Student: The target is a transcriptional repressor from Sphingomonas, with this sequence: MIRAAVPARRRCGEIDELVHGILAAGGRPLSAYDIAARASERTARVVPAQVYRTLARLMRQRRALRIEMLGAYVPCPASADLCLVCLECHGVQLIADEALRSIRDHAAGRRFRLTAAPVEAGGLCDACARVGDTNDTGGSMR

The starting design is a 78-residue minibinder: MIKVTKSEFEIVPPAPFEPPSEESERLKVELSNGKTEYLFLGGDSVWIEDEDGNFVDSLSDADEDELIKFAEEFLNEQ

Backbone model:
Amino acid sequence: MIRAAVPARRRCGEIDELVHGILAAGGRPLSAYDIAARASERTARVVPAQVYRTLARLMRQRRALRIEMLGAYVPCPASADLCLVCLECHGVQLIADEALRSIRDHAAGRRFRLTAAPVEAGGLCDACARVGDTNDTGGSMR
Amino acid sequence: MIKVTKSEFEIVPPAPFEPPSEESERLKVELSNGKTEYLFLGGDSVWIEDEDGNFVDSLSDADEDELIKFAEEFLNEQ
Repeated sequence: MIRAAVPARRRCGEIDELVHGILAAGGRPLSAYDIAARASERTARVVPAQVYRTLARLMRQRRALRIEMLGAYVPCPASADLCLVCLECHGVQLIADEALRSIRDHAAGRRFRLTAAPVEAGGLCDACARVGDTNDTGGSMR
Repeated sequence: MIKVTKSEFEIVPPAPFEPPSEESERLKVELSNGKTEYLFLGGDSVWIEDEDGNFVDSLSDADEDELIKFAEEFLNEQ
């Protein structure tokens, strides 16, 4: 049985730029399913399998990064050393931070070599930390 | 013009960090120019990758269209 409609053709690179644009515009980390849903609003249906293959290409090109703590993806700047992940709102900050050299030196001192991928660090962004502070101040508001 | 000389349907399992349900379907095709390419069958689209998962830049528009048509005809026969 053929599929019910003639599929829309996409040239090489069109899906890559669509997915990259969705990541760049998203403002938050997106799963492959989130990306597929948003892409399907703009063009013929896009399935997660296609998105995973596209993300693999973008990551090899250093245009996207998988946030392992979240199972989700963000656009990657040309250079990033540290990925700060808010454990409450899941906001992600990518930082080029040469101060991470001491971490790499410590690992090398233990005969361990870190990959080129950014180091992930979980914590709280200022907004989420402030909500926690408000809740701690006596409780009944808020 | 490039012609498909052999084809084989394949199922490619997802990477270990991907959900098990996200396997990919593709046609491995041998071409009249001696090259092997992979025609991926995903949703409403067909696209072409080399063995490394990169887009194939060396195909003319007409040759690319011929390979996409080949994959679409395969899907139509299923």

How does it sit on the target?

Tutor: It has no reliably predicted placement. All the structures and binding outcomes we discuss are computed, and none comes from an experiment.

Student: What happens when the binder's Glu49, in strand 4, changes to Tyr?

Tutor: The modelled interaction gets weaker. Neither version has a dependable pose, so contacts cannot explain why. The start remains the baseline, the best design so far, on which each candidate is built.

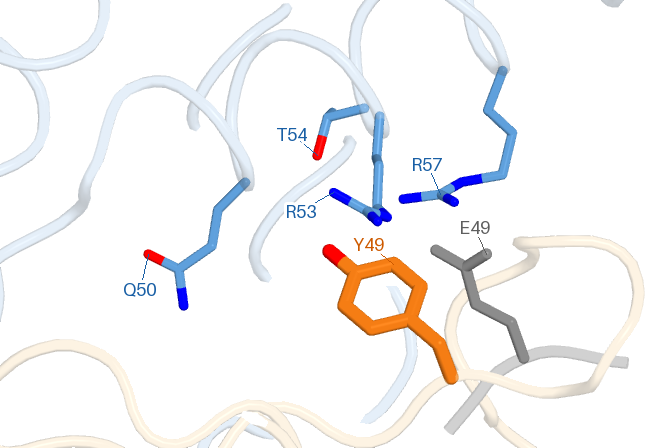
Glu49 to Tyr, with the old side chain gray, the new one orange, and target residues Gln50, Arg53, Thr54 and Arg57 blue. Each close-up shows one of several predicted models, with close polar atoms joined by dashes; the text goes by what most predictions agree on, which may be fewer bonds.

Student: And Leu75 to Ala, in the binder's helix?

Tutor: That is predicted to be neutral. The placement stays uncertain with the shorter side chain, and the baseline keeps Leu75.

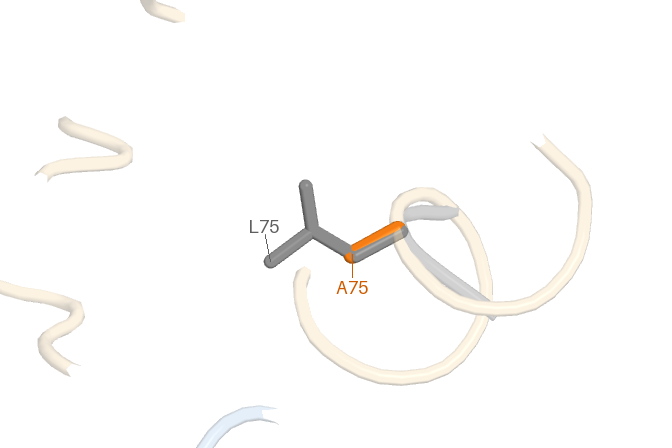
Leu75 to Ala, with the old binder overlaid on the new pose and no target residue near enough to draw.

Student: What about Glu22 to Met, in a loop?

Tutor: The modelled interaction is essentially unchanged. Trading a charge for a hydrophobic chain leaves the pose unresolved, and Glu22 stays.

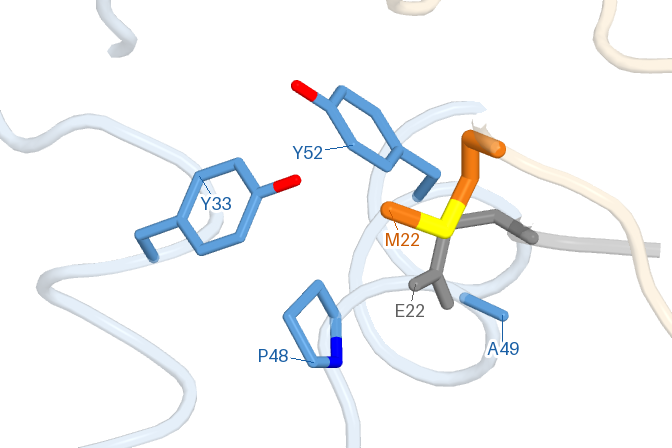
Glu22 to Met, with target Tyr33, Pro48, Ala49 and Tyr52.

Student: And next door, Ser21 to Val?

Tutor: This substitution is predicted to be deleterious and is dropped. Valine puts a branched, nonpolar group in the loop, but without a trustworthy pose the cause is unclear.

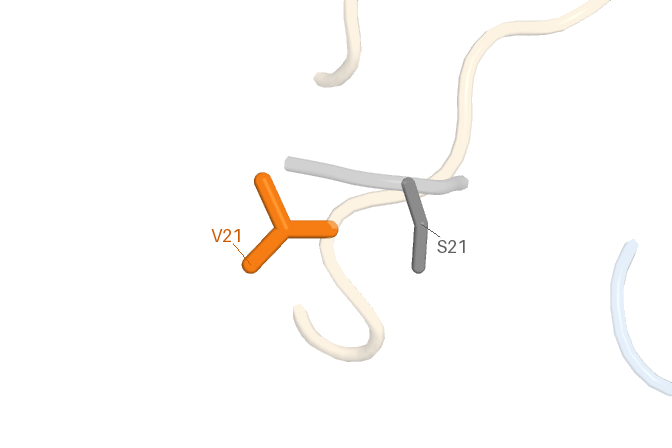
Ser21 to Val, with the old binder overlaid on the new pose and no target residue within drawing range.

Student: How does Ile68 to Tyr fare, in the helix?

Tutor: The modelled interaction gets far stronger, and this candidate becomes the baseline. The binder now has a well-defined pose, with Tyr68 lying against target Arg9 and hydrogen bonding to the backbone of target Arg10. Tyrosine offers a flat ring and a hydroxyl that isoleucine lacks, which plausibly helps anchor this arginine-rich target loop.

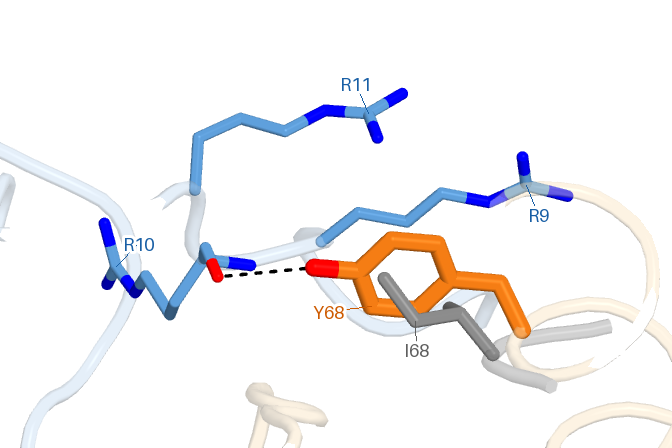
Ile68 to Tyr, with target Arg9, Arg10 and Arg11.

Student: What does Trp47 to Leu do in strand 4?

Tutor: It is predicted to be strongly deleterious. Trp47 rests against target Arg10 and Gln50, and with leucine the pose becomes uncertain again. The broad indole probably supplies a surface that leucine cannot match, so tryptophan stays.

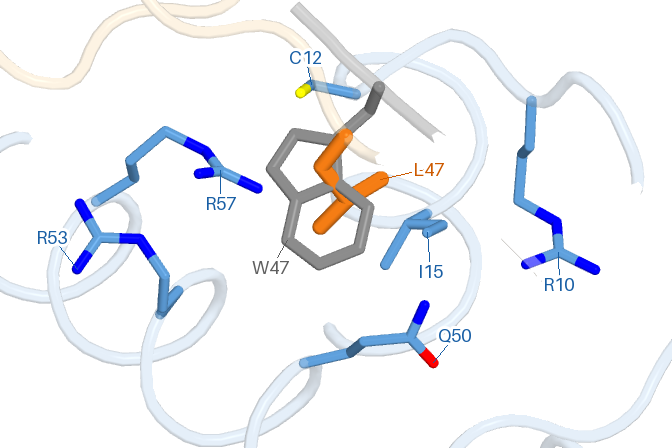
Trp47 to Leu, with target residues including Arg10, Gln50 and Arg53.

Student: And Glu72 to Asp, in the helix?

Tutor: The modelled interaction weakens, so Glu72 is retained. Both acids form a salt bridge with target Arg9, but only glutamate also touches target Pro7. Its extra methylene seems useful, and a new contact between binder Leu75 and target Arg3 does not compensate.

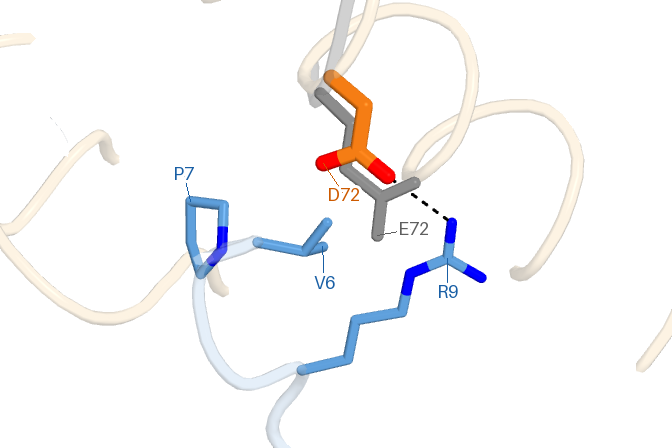
Glu72 to Asp, with target Val6, Pro7 and Arg9.

Student: What about Glu18 to Ala, in a loop?

Tutor: A large benefit is predicted, and Ala18 joins the baseline. Either residue touches Tyr52 on a target helix, but the surroundings change. Binder Ala15 now meets target Tyr52 and Arg53, and binder Phe17 reaches target Met59, while binder Glu22 loses its packing against target Tyr33 and Tyr52. The small methyl may let the loop settle better along that helix.

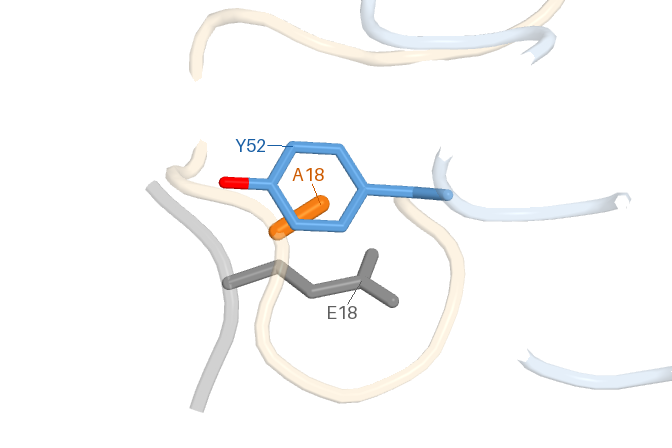
Glu18 to Ala, with target Tyr52.

Student: And Ala18 to Gly?

Tutor: That makes the modelled interaction much weaker, so alanine stays. Position 18 loses target Tyr52, and the contacts just gained by binder Ala15 and Phe17 disappear, although others form elsewhere. Removing the methyl probably both sacrifices packing and loosens the loop.

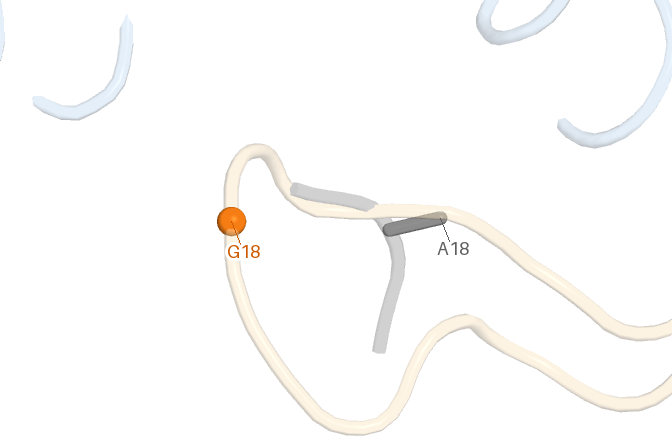
Ala18 to Gly, with the old binder overlaid on the new pose and no target residue close enough to show.

Student: What comes of Leu75 to Ile?

Tutor: The prediction is neutral, and leucine remains. Both isomers sit against target Pro7, suggesting that this hydrophobic contact tolerates either branching pattern.

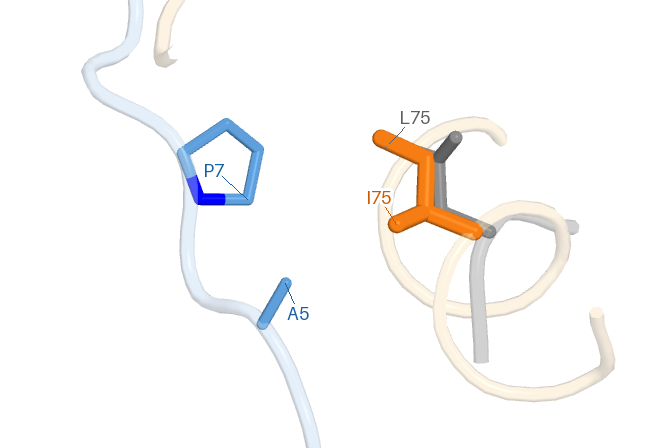
Leu75 to Ile, with target Ala5 and Pro7.

Student: How about Glu49 to Ile?

Tutor: The modelled interaction gets far weaker. In the baseline, Glu49 forms salt bridges with target Arg53 and Arg57. Isoleucine cannot pair with those charges, which may be why this candidate has no reliable pose. Glutamate is kept.

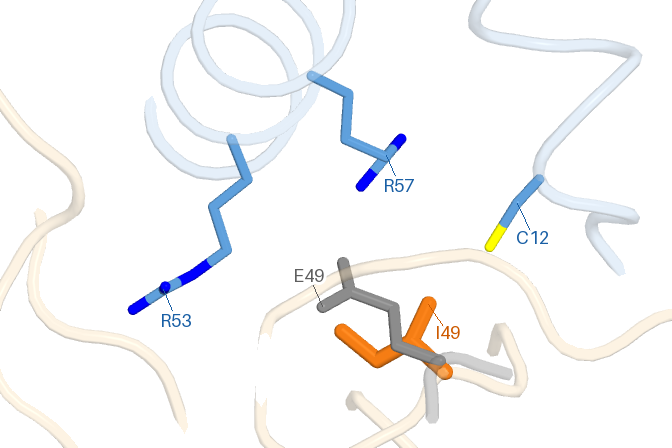
Glu49 to Ile, with target Cys12, Arg53 and Arg57.

Student: And Glu23 to Gln, in a loop?

Tutor: It is predicted to be neutral, leaving the baseline as it is. Either side chain only grazes target Ala49, so this charge appears to contribute little.

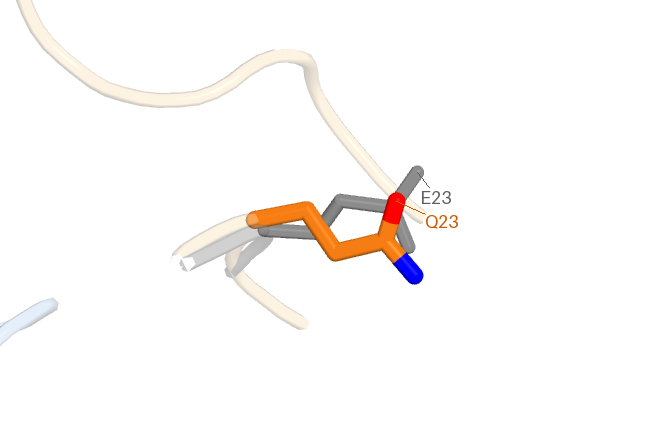
Glu23 to Gln, with no target residue near enough to draw.

Student: What does Phe55 to Met do in its loop?

Tutor: The modelled interaction gets stronger, and Met55 is carried forward. Both residues contact target Cys12 and Gly13, but methionine exchanges a contact with target Asp16 for one with target Arg57. Its flexible chain may fit this spot better than a rigid ring.

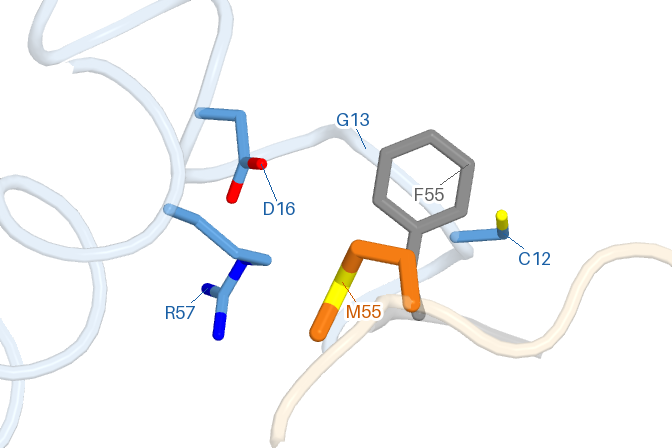
Phe55 to Met, with target Cys12, Gly13, Asp16 and Arg57.

Student: And Ala18 to Met?

Tutor: This one is predicted to be deleterious, so Ala18 holds. Methionine keeps target Tyr52 and adds target Ala49, but binder Ala15 loses target Tyr52 and Arg53. Taken with glutamate and glycine, this suggests the loop sits best with a side chain here, but a small one.

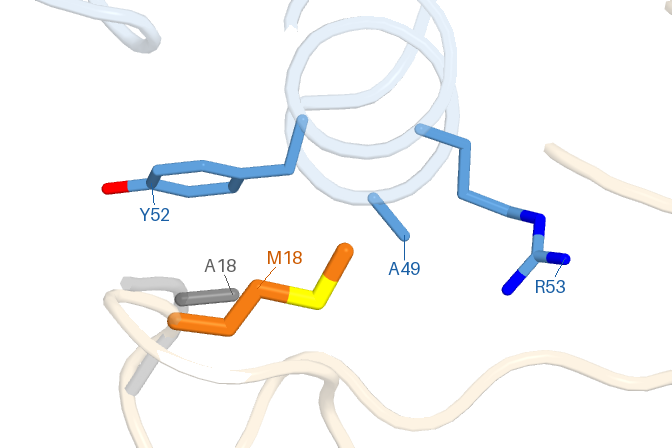
Ala18 to Met, with target Ala49, Tyr52 and Arg53.

Student: What about Glu49 to Ser?

Tutor: The modelled interaction weakens sharply, and the substitution is rejected. Serine makes no lasting target contact, so the salt bridges to target Arg53 and Arg57 vanish. Binder Met55 also loses Arg57, and binder Gly53 loses its backbone hydrogen bond to target Arg60. New hydrogen bonds from binder Pro13 and Ser24 to target Arg53 do not make up for this. Since tyrosine and isoleucine also fall short, the negative charge is probably what matters.

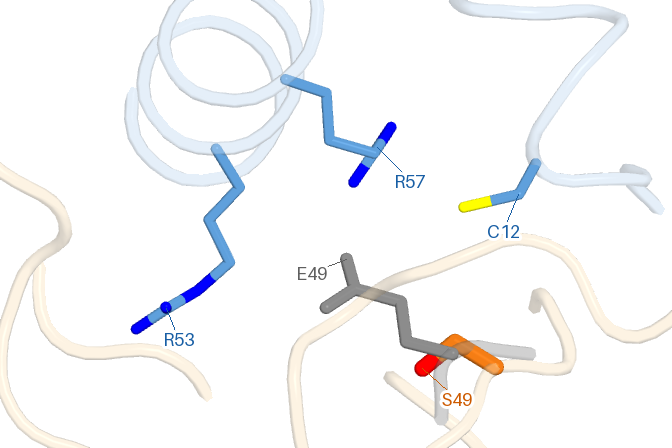
Glu49 to Ser, with target Cys12, Arg53 and Arg57.

Student: How does Ser24 to Trp turn out, in strand 2?

Tutor: It is predicted to be highly deleterious, and serine stays. Ser24 only brushes target Ala49 and Arg53, whereas tryptophan presses against target Val47, Ala49 and Gln50. Despite some gains elsewhere, binder Glu22 loses target Pro48, binder Glu72 loses target Pro7, and binder Ser45 loses its hydrogen bond to the backbone of target Arg45. The bulky ring may shift the binder out of its favored position.

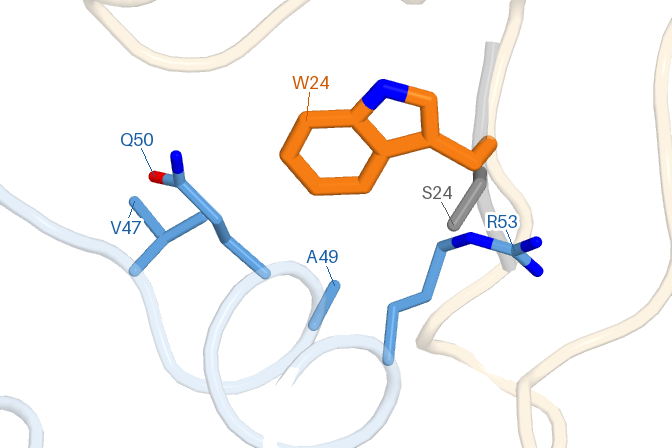
Ser24 to Trp, with target Val47, Ala49, Gln50 and Arg53.

Student: And Asp61 to Asn, in the helix?

Tutor: The modelled interaction stays about level, so the baseline keeps Asp61. Aspartate has no persistent partner, while asparagine skims target Arg11, which binder Tyr68 now also touches. This position seems peripheral.

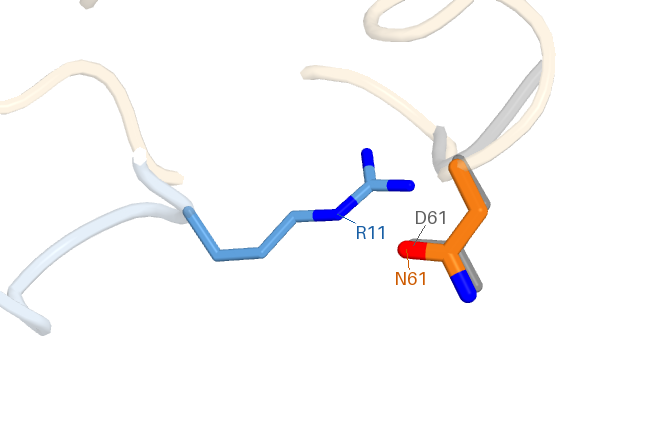
Asp61 to Asn, with target Arg11.

Student: What about Ser45 to Tyr, in strand 4?

Tutor: The modelled interaction gets weaker, and Ser45 is retained. Serine hydrogen bonds to target Arg10 and the backbone of target Arg45. Tyrosine keeps the first bond, swaps the second for one to target Thr43, and spreads over target Thr43 through Val46 and Gln50. However, binder Asp44 loses its salt bridge with target Arg45, and binder Val46 loses both its contact with target Pro7 and its backbone pairing with target Ala8. Those losses apparently outweigh the added packing.

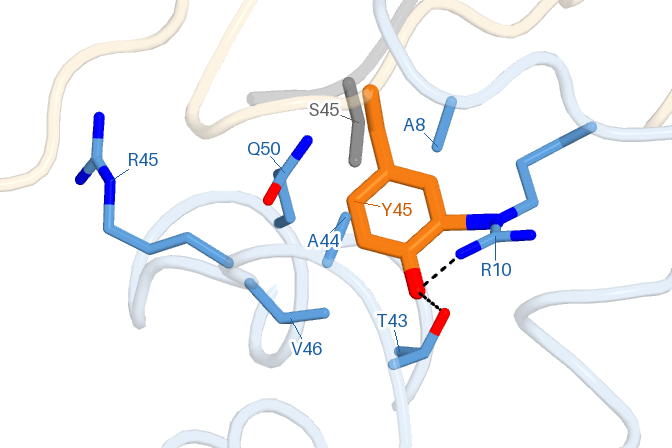
Ser45 to Tyr, with target residues including Ala8, Arg10, Thr43 and Arg45.

Student: Which design ranks highest overall?

Tutor: The one combining Ile68 to Tyr, Glu18 to Ala and Phe55 to Met. Its interface is confidently predicted, and its modelled interaction is far stronger than that of the start. Its sequence is: MIKVTKSEFEIVPPAPFAPPSEESERLKVELSNGKTEYLFLGGDSVWIEDEDGNMVDSLSDADEDELYKFAEEFLNEQ

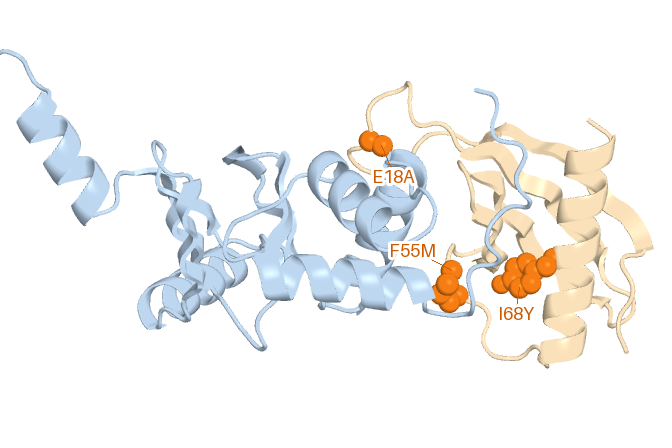
The whole final complex, with the target pale blue, the binder pale orange, and side chains that differ from the start as orange spheres.

Student: So what does this target want from a binder?

Tutor: The predictions favor acids and aromatic rings placed against its arginines. Along the target loop from Pro7 to Arg10, that means binder Trp47 and Tyr68 for packing, and binder Asp65 and Glu72 for salt bridges to target Arg9. Binder Val46 adds backbone pairing, and Leu or Ile at binder position 75 covers target Pro7.

Along the target helix bearing Tyr52, Arg53 and Arg57, they favor a binder with glutamate at 49, alanine at 18 and a flexible methionine at 55. Charge matters little at binder positions 23 and 61. They disfavor removing the acid at 49, shortening it at 72, shrinking Trp47, or putting glycine or a long side chain at 18. They also favor keeping the binder's small serines at 24 and 45, where large rings gain local contacts at the expense of others across the interface.